# A minibinder against a terminase gpP N-terminus-related DNA-binding protein

Target sequence, from Actinomycetes and possibly one domain of the protein: MNVSYSREQRREALKVYRRTGSVTKTILLLGYPGRWTLHKWIREAGKPVSKPKRAQRLTHYPFKTKLSAVEMFSKGARPGQIASQLGLRSPMSVYSWVERYRQEGEWGLMSRKERG

Starting binder sequence: SLSVDDLISLAFNGMDRLIEKTVSSEKEREKAQEEFDAAVIKSVDDFERGDFGDDDDDDEEADEKQFRTNLSYIFAEFANDVIKANQ

Modelled complex:
Amino acid sequence: MNVSYSREQRREALKVYRRTGSVTKTILLLGYPGRWTLHKWIREAGKPVSKPKRAQRLTHYPFKTKLSAVEMFSKGARPGQIASQLGLRSPMSVYSWVERYRQEGEWGLMSRKERG
Amino acid sequence: SLSVDDLISLAFNGMDRLIEKTVSSEKEREKAQEEFDAAVIKSVDDFERGDFGDDDDDDEEADEKQFRTNLSYIFAEFANDVIKANQ
Repeated sequence: MNVSYSREQRREALKVYRRTGSVTKTILLLGYPGRWTLHKWIREAGKPVSKPKRAQRLTHYPFKTKLSAVEMFSKGARPGQIASQLGLRSPMSVYSWVERYRQEGEWGLMSRKERG
Repeated sequence: SLSVDDLISLAFNGMDRLIEKTVSSEKEREKAQEEFDAAVIKSVDDFERGDFGDDDDDDEEADEKQFRTNLSYIFAEFANDVIKANQ
């Protein structure tokens, strides 16, 4: 269900957020909007005029790095810790590799070139 | 199926309800919610930049499917943390 908000409501919410520094406190004070909606407004207000293109930073990781990430995850390390330790730019890569490993084993961690 | 936007909203709402029912301290609830929010926002930022994955090939449909799966993992991890810390 989508809820429509006026420009005045959005502007007021952003004002309150600048004052509180907290999404939770802002919603509590105003009674609106939903949490994701407020995050979206904050992100939109902070974005540069020209948005970066998707794939601006494509990264290649060796198979052994991906396998190490999956092994660390299986031993209980969190993806944020794994990303920091292995020098990954995003913990999302760890989640992706874990899922590929679950579905395809080591084969899921190989690039098209590595699969040959 | 749910749109990416709806799925994110559902995750935020679901975590909010779980924290409210599970964590008695208002200070601890705000901290847990802020940590979850930060993790989700980081994931959205990385998804929008395409700054995850290991291939040169650009495949938006596969990236979206992976983002949906990753969001489920993030939710499960934080939900488990909240539950275990308050048993």

The site spans a helical patch of the target around R35, W36 and H39, another around M92 and Y95, and a loop carrying R54 and R57. The binder has three helices, with an acidic loop between helices 2 and 3. All structures and binding outcomes here come from prediction, and none has been measured. Each step makes one or two replacements in the parent, the best design so far, and these carry forward only if the result ranks higher.

## The W36 and H39 patch

Step 1 changes D to Q at position 5 in binder helix 1, where the aspartate hydrogen-bonds to target W36 and forms a salt bridge with K40. The design ranks about level with the parent. Glutamine keeps the hydrogen bond and rests against W36, which may offset the lost bridge.

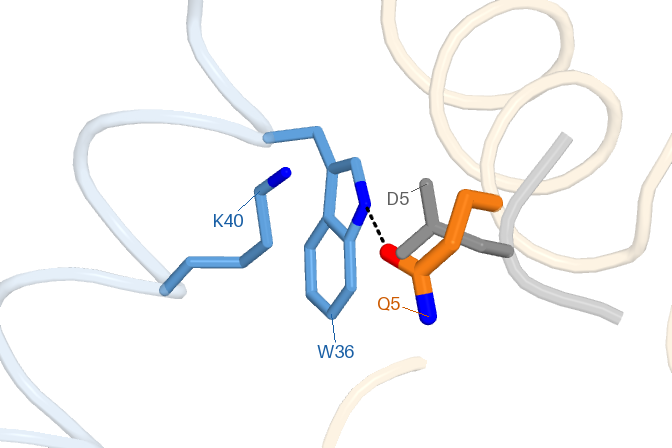
D to Q at position 5, with the old side chain gray, the new one orange, and target W36 and K40 blue. Only one of the repeated predictions is pictured each time, with dashes for its possible hydrogen bonds; the description keeps to bonds found in a majority of the models.

Step 2 combines I to V at position 41 in helix 2 with E to I at position 60 in helix 3. The isoleucine touches target W36, H39 and R43, and the glutamate touches R54. The ranking hardly moves. The shorter valine reaches only H39 and binder I60 has no steady partner, so the lost contacts appear dispensable here.

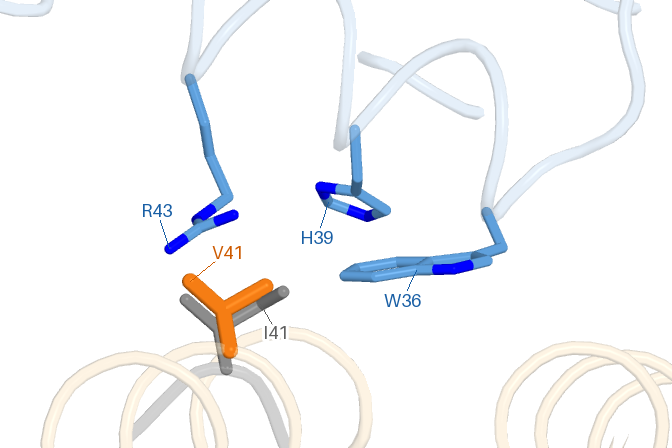
I to V at position 41, beside target W36, H39 and R43.

Step 3 makes D to Q at position 37 in helix 2 and E to V at position 77 in helix 3. The aspartate pairs with target R35 and hydrogen-bonds to H39, while the glutamate hydrogen-bonds to Y95. Again the rank is similar. Glutamine hydrogen-bonds to both R35 and H39, suggesting that a neutral polar group can serve, and valine makes no lasting contact.

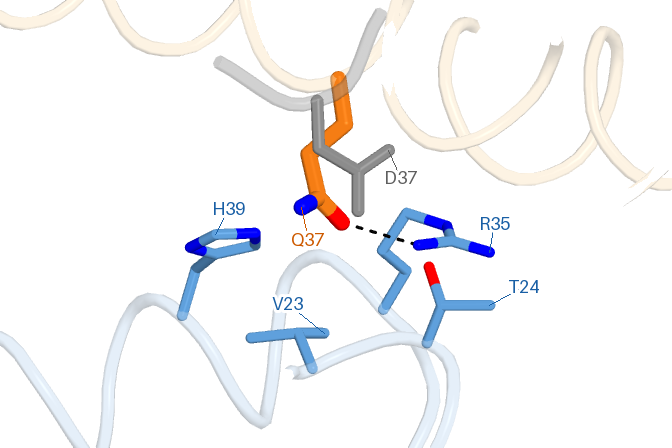
D to Q at position 37, with target T24, R35 and H39.

## The acidic loop and the W36 face

Step 4 brings D to N at position 54 in the loop and D to E at position 63 in helix 3. Binder D54 forms salt bridges with target K66 and R100, and binder D63 with target R54. This design ranks higher and becomes the parent. Asparagine hydrogen-bonds to target R100 and pairs backbone to backbone with T59, while the longer glutamate reaches R57. The backbones of binder F52 and G53 gain hydrogen bonds to target S96 and W97. The loop may be better seated, though this step cannot separate the two replacements.

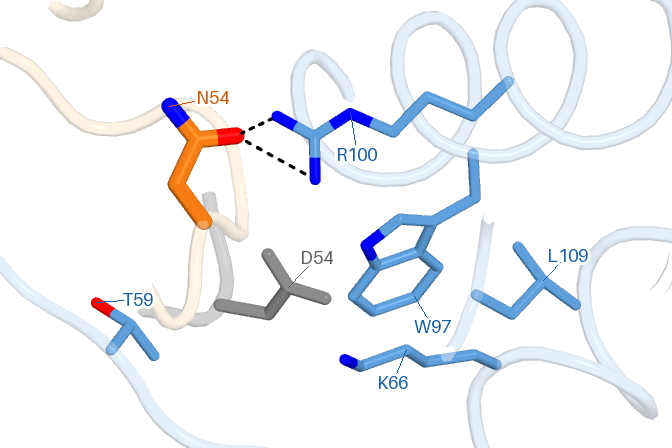
D to N at position 54, among target T59, K66, W97 and R100.

Step 5 tries V to K at position 44 in helix 2 and G to E at position 50 in the loop. The valine lies against target W36, and the glycine grazes R57. The pair ranks lower. Lysine still meets W36 and glutamate pairs with target R54, but binder F52 loses its bond to target S96. Either a charge beside the tryptophan or the loss of a flexible glycine could be responsible.

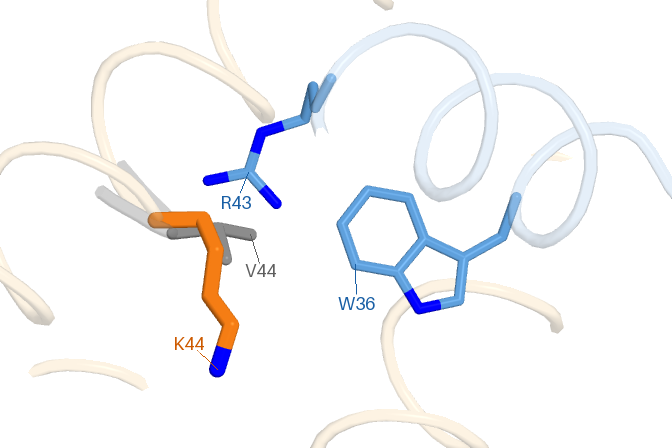
V to K at position 44, near target W36 and R43.

Step 6 changes I to Q at position 8, a helix 1 residue resting on target W36. The rank is essentially unchanged. Glutamine keeps that contact and adds a hydrogen bond to W36, perhaps compensating for its greater polarity.

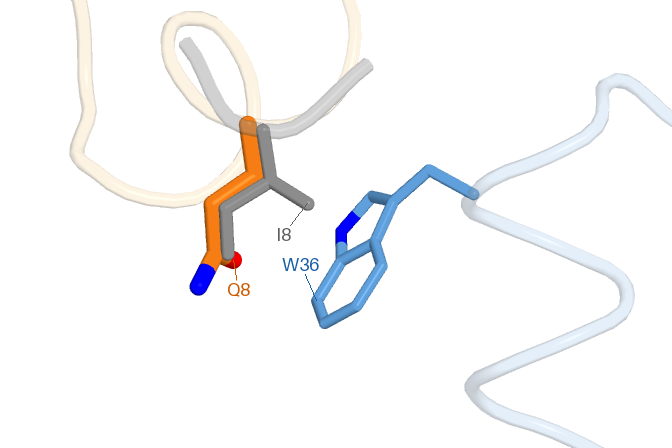
I to Q at position 8, against target W36.

Step 7 alters the loop with G to N at position 53 and D to G at position 55. The glycine backbone bonds to target S93 and W97, while the aspartate pairs with K66, touches S111 and sits near the like charge of E114. The result ranks below the parent. Asparagine contacts target T59, H60, Y61 and W97, but the S93 bond and K66 bridge disappear. The added contacts apparently cannot make up for those losses or for altered loop flexibility.

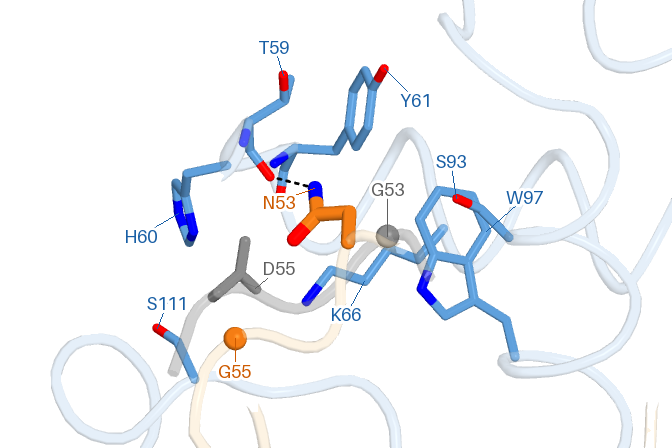
G to N at position 53 and D to G at position 55, with target T59, H60, Y61, K66, S93 and W97.

Step 8 makes D to A at position 46 in helix 2 and N to D at position 54. The aspartate hydrogen-bonds to target S90 and touches M92, and the asparagine bonds to T59 and R100. Together they rank lower. Alanine keeps only M92. Binder D54 turns to target K66, and binder G53 loses its bond to target W97, so either replacement could cost useful hydrogen bonds.

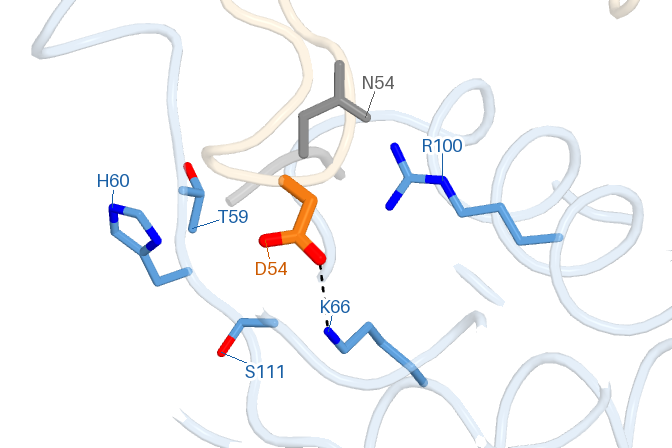
N to D at position 54, with target T59, K66 and R100.

## The R35 edge and the M92 patch

Step 9 changes Q to A at position 33, where helix 2 leans on target R35. The design holds roughly the same rank. Alanine only brushes target T24 and R35, but binder D16 picks up a salt bridge to that arginine, possibly filling in.

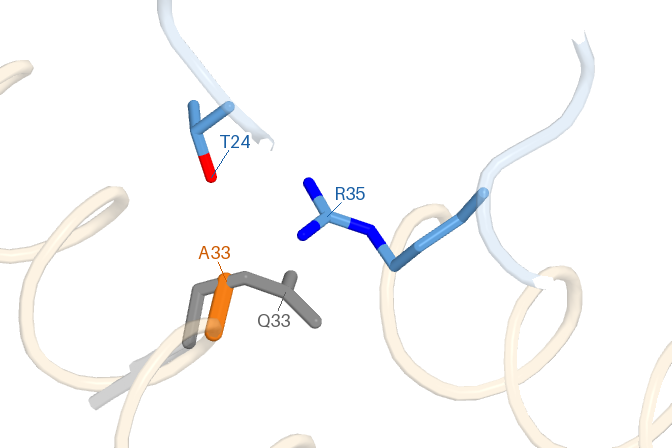
Q to A at position 33, beside target T24 and R35.

Step 10 pairs K to S at position 42 in helix 2 with N to D at position 54. The lysine skims target R89, S90 and P91, and the asparagine bonds to T59 and R100. A lower rank follows. Serine has no steady contact, and aspartate again pairs with target K66 as the loop's bond to W97 vanishes. The resemblance to step 8 points toward position 54 without isolating it.

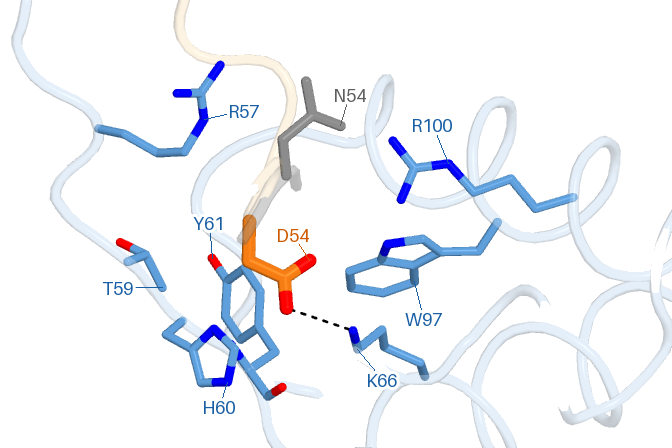
N to D at position 54, among target T59, K66, W97 and R100.

Step 11 makes F to L at position 52, a loop residue that touches target M92 and bonds through its backbone to S96. It ranks alongside the parent. Leucine preserves both interactions, so the aromatic ring seems unnecessary.

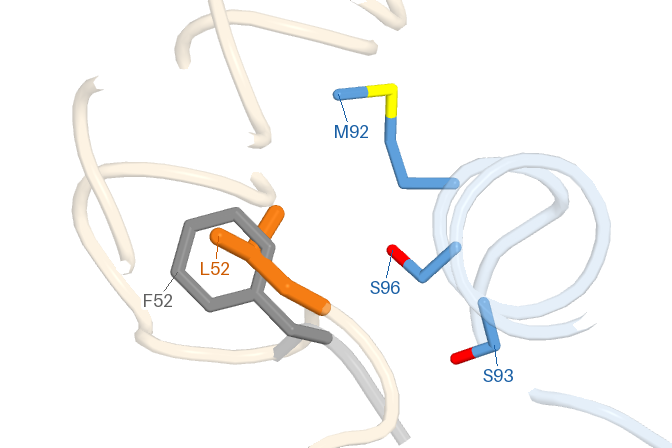
F to L at position 52, with target M92, S93 and S96.

Step 12 changes S to L at position 43 in helix 2, where serine sits against target M92. The replacement ranks higher and is carried forward. Leucine meets the same methionine, and its larger nonpolar surface probably suits that side chain better than a hydroxyl does. Binder D51 and Y73 also gain contacts with target S90 and V98, respectively.

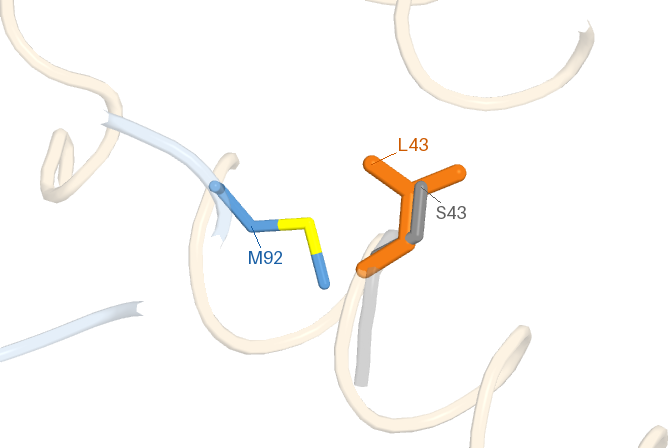
S to L at position 43, against target M92.

## Helix positions around W36

Step 13 makes E to I at position 34 and V to R at position 44, both in helix 2. The glutamate grazes target S22, and the valine rests on W36. The design ranks lower than its parent. Isoleucine finds no steady partner, while arginine stays on W36 and binder I41 loses contact with target W36 and R43. As in step 5, a long cation may fit poorly near R43, but neither step tests it alone.

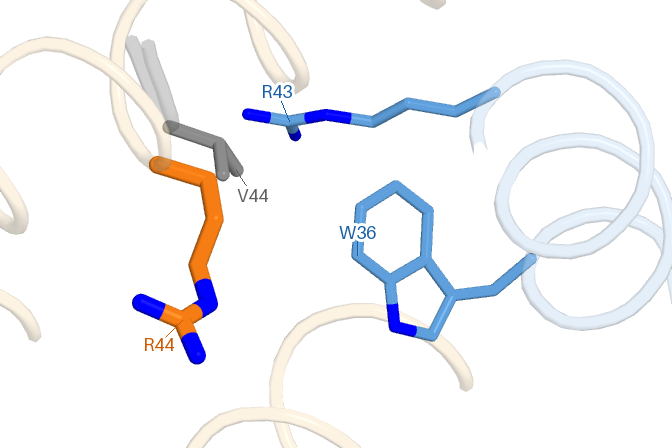
V to R at position 44, near target W36 and R43.

Step 14 tries I to R at position 8, whose isoleucine also lies on target W36. This ranks lower. Arginine keeps the contact, though binder I41 loses its own with W36. Since neutral glutamine is tolerated in step 6, the likely difficulty is extra length or positive charge at an already basic patch.

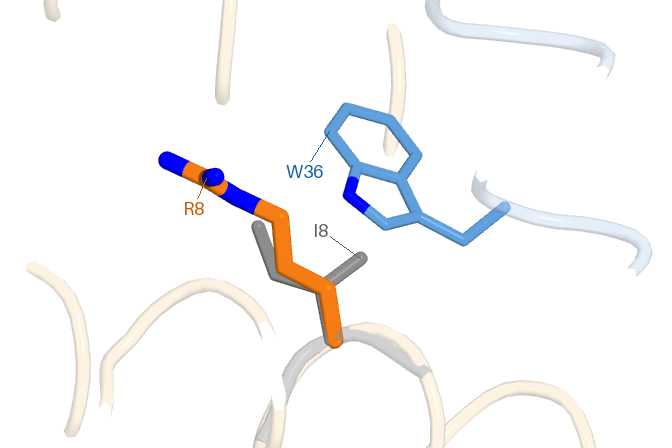
I to R at position 8, beside target W36.

## The M92 patch and the adjoining loop

Step 15 changes I to M at position 74 in helix 3, where isoleucine touches target M92 and Y95. The design ranks far lower. Methionine retains only Y95, suggesting that the branched shape of isoleucine matters beyond its hydrophobicity.

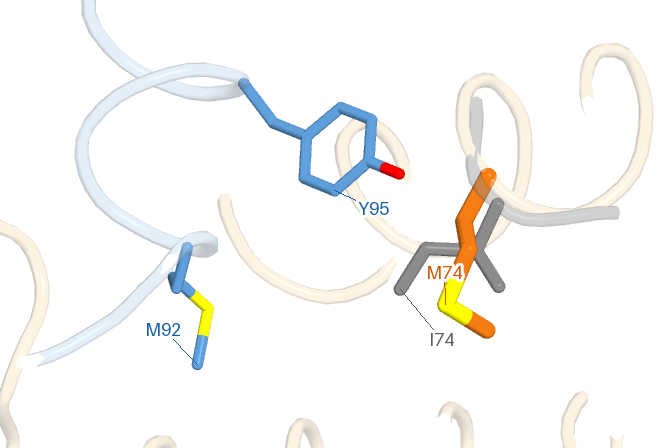
I to M at position 74, with target M92 and Y95.

Step 16 makes A to E at position 39 in helix 2, where alanine lightly brushes target M92. The rank drops sharply. Glutamate touches M92 just as lightly, so its contacts do not explain the result. A larger, charged group may be hard to accommodate beside this nonpolar patch.

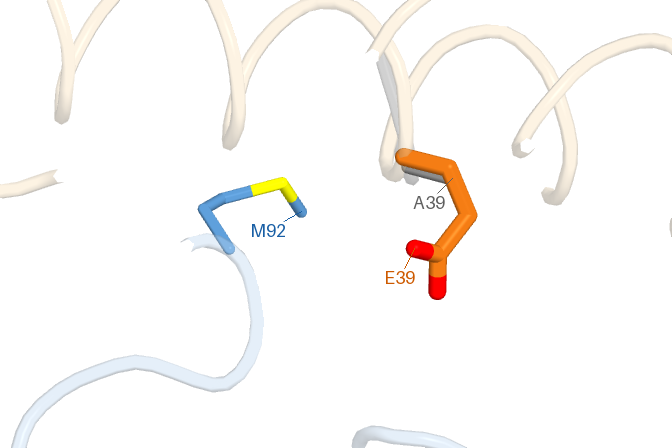
A to E at position 39, near target M92.

Step 17 makes N to D at position 54 alone. In this parent, asparagine only skims target R57, L58, T59 and R100. The variant ranks much lower. Aspartate gains salt bridges to target K66 and R100, yet binder F52 and G53 lose their backbone bonds to target S96 and W97. This isolates the preference for asparagine, plausibly because the charge pulls the loop out of position.

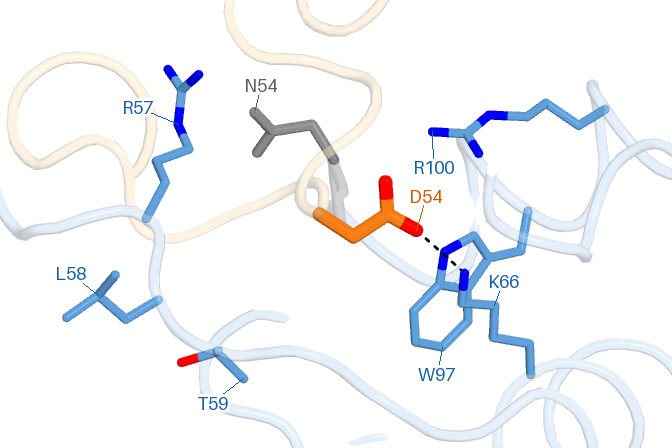
N to D at position 54, with target R57, T59, K66, W97 and R100.

## The whole interface

The best design carries S to L at position 43, D to N at position 54 and D to E at position 63, and ranks far higher than the start, with a confidently predicted interface.

Final sequence: SLSVDDLISLAFNGMDRLIEKTVSSEKEREKAQEEFDAAVIKLVDDFERGDFGNDDDDDEEAEEKQFRTNLSYIFAEFANDVIKANQ

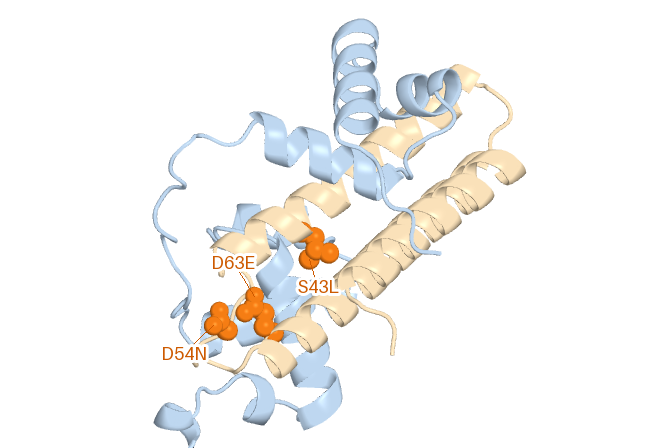
The final complex, with the target pale blue, the binder pale orange and the side chains that differ from the start as orange spheres.

The predictions favor branched nonpolar side chains around target M92 and Y95, supplied by binder L43 and I74, with a small alanine at position 39. In the binder loop they favor neutral N54 and backbone hydrogen bonds from positions 52 and 53 to target S93, S96 and W97. Binder E63 pairs with target R54, although its own contribution is untested. Binder I8, F12, I41 and V44 cover target W36 with uncharged side chains, and binder positions 5, 33, 37, 52 and 77 allow some variation.

The predictions disfavor methionine at binder position 74, glutamate at 39, aspartate at 54 and arginine at 8, and, less certainly, a positive charge at 44. Even on this basic surface, added salt bridges do not reliably improve predicted binding when they come at the expense of the loop's backbone bonds.